# How does a nanobody come to suit the Bacteriophage Lambda NinG protein?

Target, Bacteriophage Lambda NinG protein: MEASIIRHYHNKSISQLIKLATKYFNNFIRQRGTSGGYFTCISCGRTQSISQLNAGHFYSAGAHAVTRFDEDNTWEQCIRCNLHLHGNLTYYRKGLEQKIGLNRLRKLDEKIAMSRHTHFRWDRFSLIEIIERYKSKVL

Starting nanobody, each chain being numbered sequentially: QVQLVESGGGLVRTGGSLRLSCAASGSTYSFRYMKWYRQAPGLQREWIATIARGGPTNYASSVEGRFTGSRENEETVYLYLNNLEPEDTAVYYCEVWSSYDNRYYWGQGTQVTVSS

This is the structural model for those sequences.
Amino acid sequence: MEASIIRHYHNKSISQLIKLATKYFNNFIRQRGTSGGYFTCISCGRTQSISQLNAGHFYSAGAHAVTRFDEDNTWEQCIRCNLHLHGNLTYYRKGLEQKIGLNRLRKLDEKIAMSRHTHFRWDRFSLIEIIERYKSKVL
Amino acid sequence: QVQLVESGGGLVRTGGSLRLSCAASGSTYSFRYMKWYRQAPGLQREWIATIARGGPTNYASSVEGRFTGSRENEETVYLYLNNLEPEDTAVYYCEVWSSYDNRYYWGQGTQVTVSS
Repeated sequence: MEASIIRHYHNKSISQLIKLATKYFNNFIRQRGTSGGYFTCISCGRTQSISQLNAGHFYSAGAHAVTRFDEDNTWEQCIRCNLHLHGNLTYYRKGLEQKIGLNRLRKLDEKIAMSRHTHFRWDRFSLIEIIERYKSKVL
Repeated sequence: QVQLVESGGGLVRTGGSLRLSCAASGSTYSFRYMKWYRQAPGLQREWIATIARGGPTNYASSVEGRFTGSRENEETVYLYLNNLEPEDTAVYYCEVWSSYDNRYYWGQGTQVTVSS
């Protein structure tokens, strides 16, 4: 990564970088999950207007930092399932099997299991890389 | 690689009916959702129906009550278009997600033209 890019972010804290990375990553997830102003919820399977669209995490971002920016862990989910049903995780997992297949889902589970033996934290350099990556993917 | 082929489009009069089909071929992975969209000239592509394996089928409000989706098998869906109006004139597309290729696939579409 070019030094000029790193310098561009020099006045932002880790917390501010996480918020910015979350903004661009979630925008990418919503864009990936949308066609014609609609999405189909990964958990309940209903197609709804994008006014109901969240970037829903299977392994929550708050509890599982390692998967916060994982494209296999984050999919289009409606507000009802994400907020009212607390992620609707049983049905989320069934939808995830279709989206990524059993092999990638097993790898996602293993990533979480391995992370329980470490104090994973996002560093400044990795967060800047995430921000730059997802800025370029959102059009 | 997945290929989608829509068929069954044509010219019909107002009040007429058509049956569209969408067949997936090539890679025969199970698709949880097969979706129908349409695009009228000069307009954005519009979602109209989602046909789920073993789950609910849902429709856009613009076609609910007139269009009925059904699933023949893992690779084939139908869309029954009833009581057609000139505003239903569009190219009709189907869409699936492939976990093998990690991408969406679209067909080339089938033209429906409704004359007054």

Nothing here was measured: the structures and the effects on binding alike are a model's predictions.

## 1. Asn58 to Arg

What happens when Asn58, in CDR2 of the binder, becomes Arg? In the starting design, Asn58 hydrogen-bonds to the backbone of the target's Thr47 and packs against that residue.

The candidate ranks worse, so Asn58 stays. The model finds no pose it trusts, leaving no reliable new contacts to read. A likely reason is that Arg is much bulkier than Asn and brings a positive charge close to the target's own Arg46.

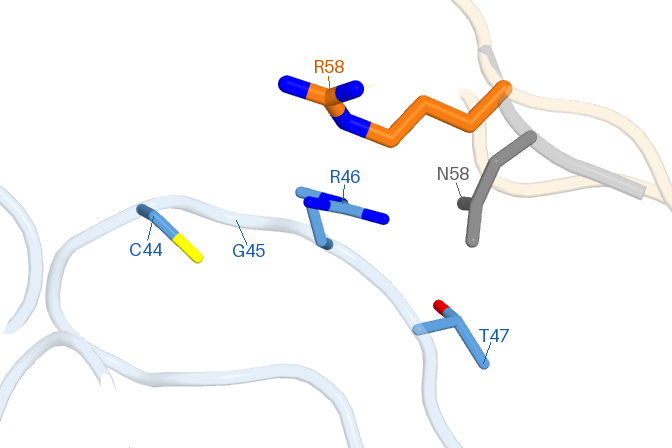
Close-up of Asn58 to Arg, with the old side chain in gray, the new one in orange and target residues Cys44, Gly45, Arg46 and Thr47 in blue. Each close-up shows one of several predicted models, with close polar atoms joined by dashes; a bond that most other predictions lack is treated as absent in the text.

## 2. Asn102 to Ser

Can a shorter polar residue stand in for Asn102 in CDR3? Asn102 hydrogen-bonds to the target's Arg104, and the mutation puts Ser there.

Predicted binding is improved, and Ser102 is carried forward in the new running best. Ser102 keeps the hydrogen bond to Arg104, while the binder's Trp106 loses its packing on the target's Ser35. The contacts therefore show that Ser is tolerated, but not why it ranks higher.

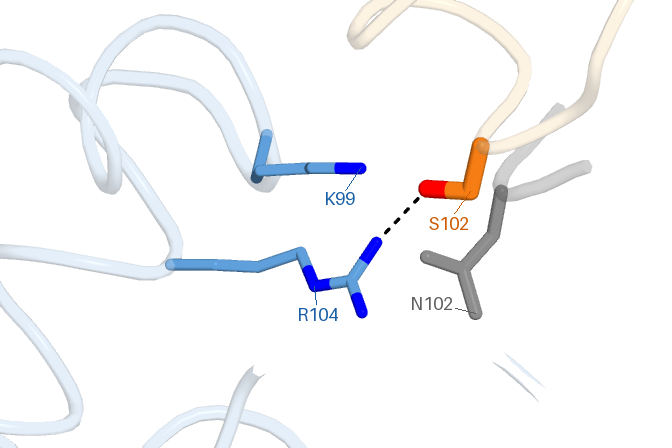
Close-up of Asn102 to Ser beside target residues Lys99 and Arg104.

## 3. Trp97 to Phe

Does CDR3 need the large double ring of Trp97, or will the single ring of Phe do? Trp97 packs on the target's Trp75 and Lys99 and hydrogen-bonds to the backbone of Lys99.

Predicted affinity is about the same, and the running best keeps Trp97. Phe97 still packs on Trp75 and Lys99 but lacks the hydrogen bond, as expected of a side chain with no polar group. Elsewhere, the binder's Asn58 and Ser99 each lose a packing contact. Since the ranking hardly moves, the aromatic packing may matter more here than the hydrogen bond.

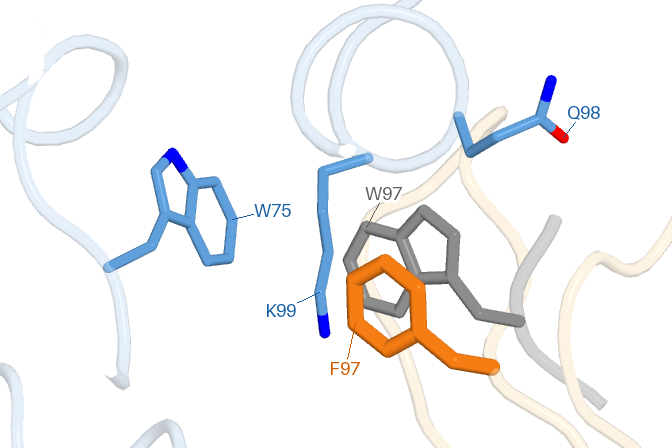
Close-up of Trp97 to Phe beside target residues Trp75, Gln98 and Lys99.

## 4. Arg32 to Leu

What does the charge on the binder's Arg32, in CDR1, contribute? In the running best this residue packs on the target's Gln98 and also hydrogen-bonds to it through its own backbone. The mutation replaces it with Leu, which is uncharged and greasy.

The candidate is neither clearly superior nor inferior by the score, so Arg32 remains. Leu32 still packs on Gln98 without the backbone hydrogen bond, and the binder's Tyr33 gains one to the backbone of the target's Gly45. That gain may offset the loss, which would suggest that the charge is not essential.

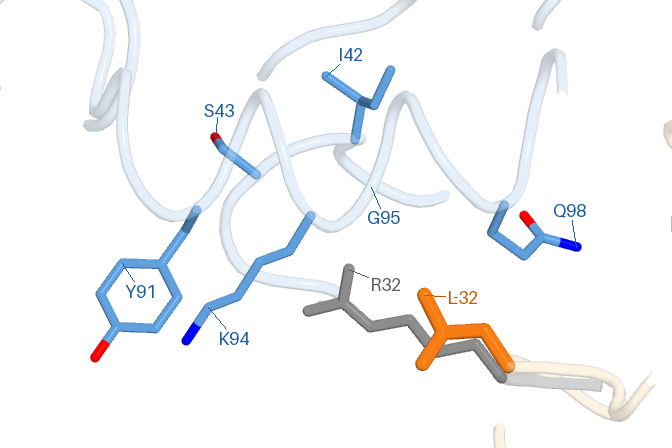
Close-up of Arg32 to Leu beside target residues Ile42, Ser43, Tyr91, Lys94, Gly95 and Gln98.

## 5. Tyr33 to Glu with Asn58 to Tyr

What if an acid enters CDR1 while an aromatic ring enters CDR2? Tyr33 packs on the target's Thr40 and Gly45. Asn58 packs on Arg46 and Thr47 and hydrogen-bonds to the backbone of Thr47.

Together the two mutations rank lower, and neither is kept. The binder settles in a different pose, where Glu33 packs on Arg46 and hydrogen-bonds to the backbone of Thr47, while Tyr58 packs on Tyr38 and Thr47. Glu next to Arg is a sensible pairing of charges, yet it does not rescue the candidate. The pair cannot show which mutation does the harm.

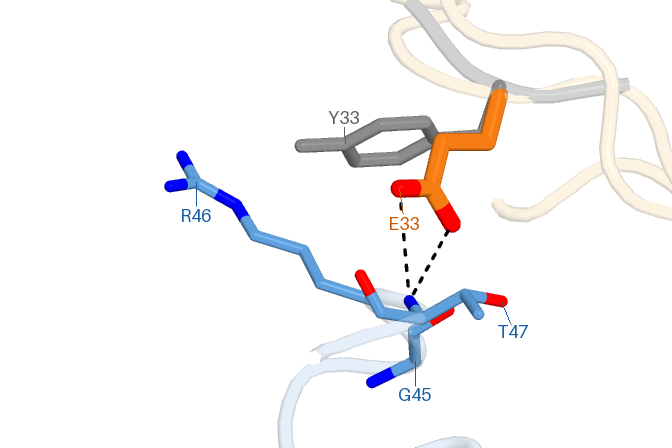
Close-up of Tyr33 to Glu, with the old binder laid onto the new pose, beside target residues Gly45, Arg46 and Thr47.

## 6. Asn58 to Trp

How does position 58 respond to Trp, the largest side chain, when nothing else changes? The Asn58 it replaces has the same contacts with Arg46 and Thr47 as before.

This candidate ranks far worse, and Asn58 stays. Once more the model offers no pose it is sure of. Arg, Tyr and Trp are all much larger than Asn, and every candidate carrying one of them here has ranked lower, so limited room is a plausible cause.

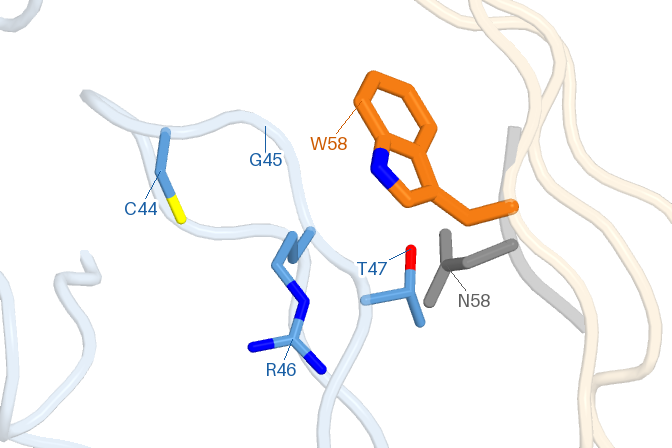
Close-up of Asn58 to Trp beside target residues Cys44, Gly45, Arg46 and Thr47.

## 7. Tyr104 to His

Is Tyr104, in CDR3, best left as a phenol, or can the smaller ring of His serve? Tyr104 hydrogen-bonds to the target's Lys99.

The candidate ranks better, and His104 joins Ser102 in the running best. His104 hydrogen-bonds to the backbone of the target's Arg32 and packs on Ser35. The binder's Tyr37 and Trp106 also gain packing, on Gly36 and Ser35, although Arg32, Asn58 and Trp97 each give up a contact. The likely benefit is a polar ring that can both pack and hydrogen-bond in this new spot.

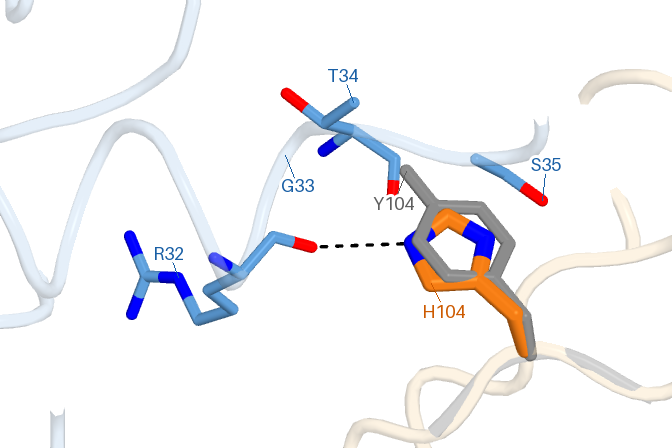
Close-up of Tyr104 to His, with the old binder laid onto the new pose, beside target residues Arg32, Gly33, Thr34 and Ser35.

## 8. Pro56 to Phe

Could Phe at position 56 of CDR2 create a contact where Pro56 makes no steady one?

Predicted affinity is lower, and Pro56 stays. Phe56 only grazes the target's Gly45 and Arg46. A large greasy ring that buries so little of itself probably gains nothing to repay its exposure to water.

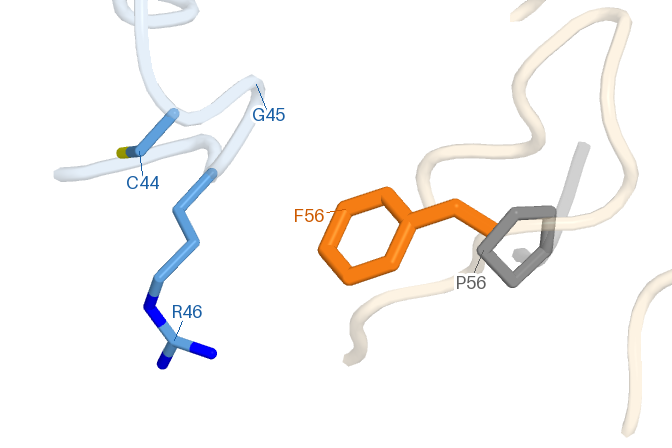
Close-up of Pro56 to Phe beside target residues Cys44, Gly45 and Arg46.

## 9. Arg32 to Met with Tyr33 to Leu

Can two neighboring CDR1 residues both become greasy and flexible? Arg32 hydrogen-bonds to the backbone of the target's Ile42 and packs on Gln98; Tyr33 packs on Thr40.

The pair is inferior by the score, so both originals remain. Met32 still packs on Gln98 and Leu33 on Thr40, and the binder's Asn58 gains a hydrogen bond to the backbone of Gly45. What disappears is Arg32's hydrogen bond, which Met cannot replace. That may contribute, but the two mutations are not separated.

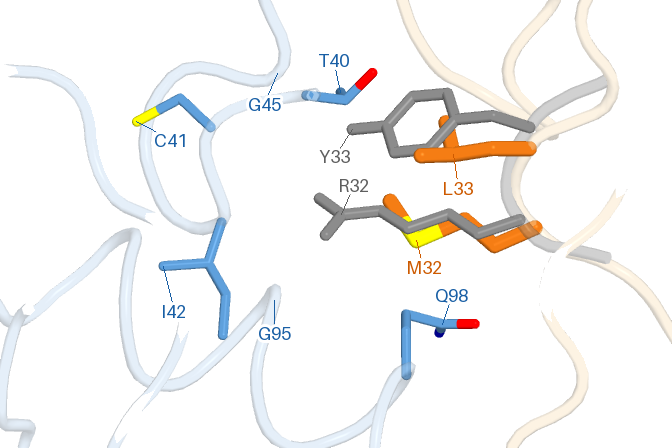
Close-up of Arg32 to Met and Tyr33 to Leu beside target residues Thr40, Cys41, Ile42, Gly45, Gly95 and Gln98.

## 10. Ser99 to Lys

Would a long, charged side chain at position 99 of CDR3 reach more of the target? The binder's Ser99 has only slight contact with the target's Lys99.

It does reach more, yet the candidate ranks worse and Ser99 is retained. The binder's new Lys99 packs on the target's Gln98, Lys99, Ile100 and Gly101, and its backbone hydrogen-bonds to Arg104. Meanwhile His104 loses its packing on Ser35. Placing a positive charge near the target's Lys99 and Arg104 is probably unfavorable, however many contacts come with it.

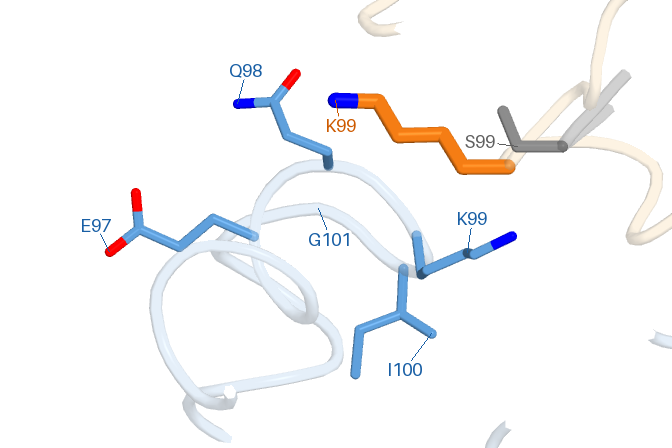
Close-up of Ser99 to Lys beside target residues Glu97, Gln98, Lys99, Ile100 and Gly101.

## 11. Lys35 to Thr

Does CDR1 need the length of Lys35? This side chain hydrogen-bonds to the target's Thr40, and the mutation swaps it for the short Thr.

Predicted binding is greatly reduced, and Lys35 stays. No trustworthy pose emerges. Thr can hydrogen-bond too, but it is probably too short to reach the same partner.

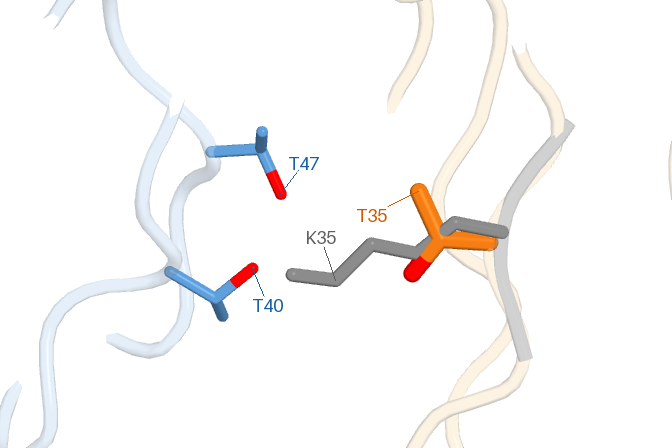
Close-up of Lys35 to Thr beside target residues Thr40 and Thr47.

## 12. Tyr33 to Leu with Arg53 to Asn

What if Tyr33 becomes Leu while Arg53, in CDR2, becomes Asn? Tyr33 packs on the target's Thr40, and Arg53 lightly touches Gln98.

This candidate ranks far lower, and both mutations are dropped. The model cannot place it with confidence. Less aromatic surface and a shorter reach toward Gln98 may both count, but the pair leaves their shares unknown.

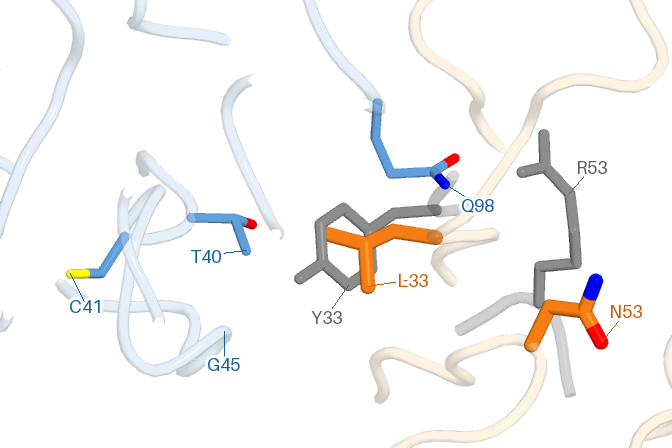
Close-up of Tyr33 to Leu and Arg53 to Asn beside target residues Thr40, Cys41, Gly45 and Gln98.

## 13. Trp97 to Phe, with Ser102 and His104 present

How does Phe97 fare now that His104 is also in place? Trp97 currently packs on the target's Trp75 and Lys99, without its earlier hydrogen bond.

This time the candidate ranks far better, and Phe97 enters the running best. It packs on the target's Arg32 as well as Trp75 and Lys99. The binder's Arg32 gains packing on Gly95, while Arg53 and Ser99 gain hydrogen bonds to the backbones of Gln98 and Lys99. The same mutation made little difference before, so its value seems to depend on its surroundings; perhaps the smaller ring now lets the neighbors settle closer.

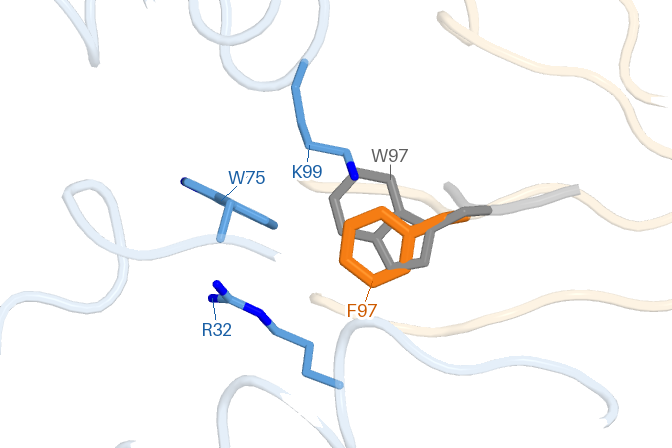
Close-up of Trp97 to Phe beside target residues Arg32, Trp75 and Lys99.

## 14. Arg32 to Tyr with Pro56 to Arg

Can an aromatic ring replace Arg32 in CDR1 while a charge replaces Pro56 in CDR2? Arg32 hydrogen-bonds to the backbone of Ile42 and to Gln98, and packs on Gly95 and Gln98. Pro56 has no steady contact.

The pair ranks better, and both mutations are carried forward. Tyr32 keeps the packing on Gly95 and Gln98 but not the hydrogen bonds; Arg56 finds no steady contact, and Arg53 gains a hydrogen bond to Gln98. A flat aromatic ring may suit this surface, though the credit cannot be divided.

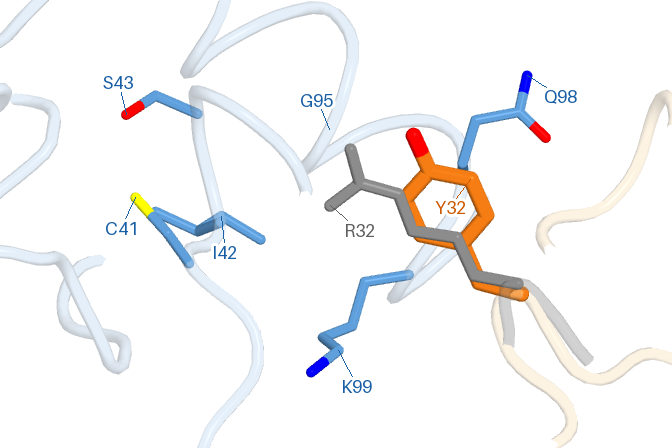
Close-up of Arg32 to Tyr beside target residues Cys41, Ile42, Ser43, Gly95, Gln98 and Lys99.

## 15. Ala52 to Leu

Is there space for a larger greasy side chain at position 52 of CDR2? Ala52 makes no steady contact with the target.

Predicted affinity is higher, and Leu52 is kept. It packs on the target's Gly45. Tyr32 gains hydrogen bonds to the backbones of Cys41 and Ile42 and packing on Lys99, while Tyr37 loses packing on Ser35 and Arg53 its hydrogen bond to Gln98. Leu probably helps by covering surface that Ala is too small to reach.

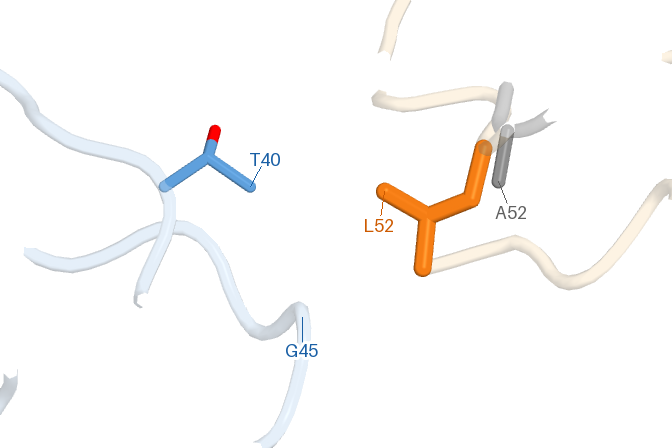
Close-up of Ala52 to Leu beside target residues Thr40 and Gly45.

## What does this target want from a binder?

The overall best is this running best, with Tyr32, Leu52, Arg56, Phe97, Ser102 and His104. It ranks far better than the start.

Final design: QVQLVESGGGLVRTGGSLRLSCAASGSTYSFYYMKWYRQAPGLQREWIATILRGGRTNYASSVEGRFTGSRENEETVYLYLNNLEPEDTAVYYCEVFSSYDSRHYWGQGTQVTVSS

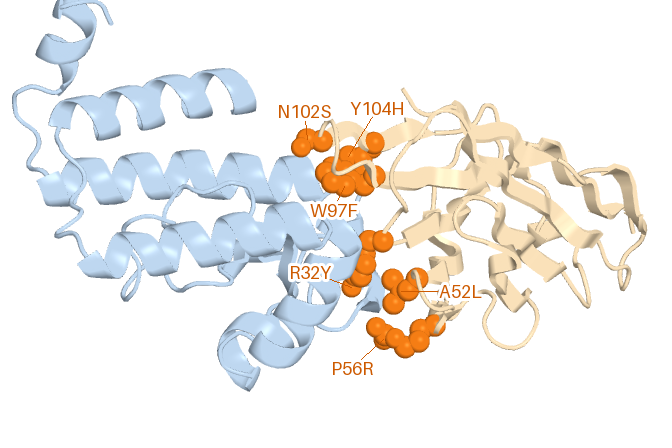
The whole final complex, with the target in pale blue, the binder in pale orange and the side chains that differ from the start as orange spheres.

In CDR1, the predictions favor keeping Lys35 for its reach to the target's Thr40. Tyr33 is also best kept, though its replacements were only tried in pairs. Position 32 accepts Leu without loss, and Tyr looks promising there, with the caveat that it arrived alongside Arg56.

In CDR2, they favor a compact polar Asn58 facing Arg46 and Thr47, and a modest greasy Leu52 against Gly45. Phe is disfavored at position 56; Arg is acceptable there in company with Tyr32, and in the final model it hydrogen-bonds to the backbone of Cys44. Arg53 touches Gln98, but its own worth is unproven.

In CDR3, they favor an aromatic residue at 97 against Trp75 and Lys99, with Phe superior once His104 is present. His104 suits the stretch from Arg32 to Ser35, Ser102 suits Arg104, and a small Ser99 beats Lys.

What the predictions advise against is bulk at position 58, extra positive charge beside the target's Lys99 and Arg104, and shortening Lys35. More contacts alone do not guarantee a better rank.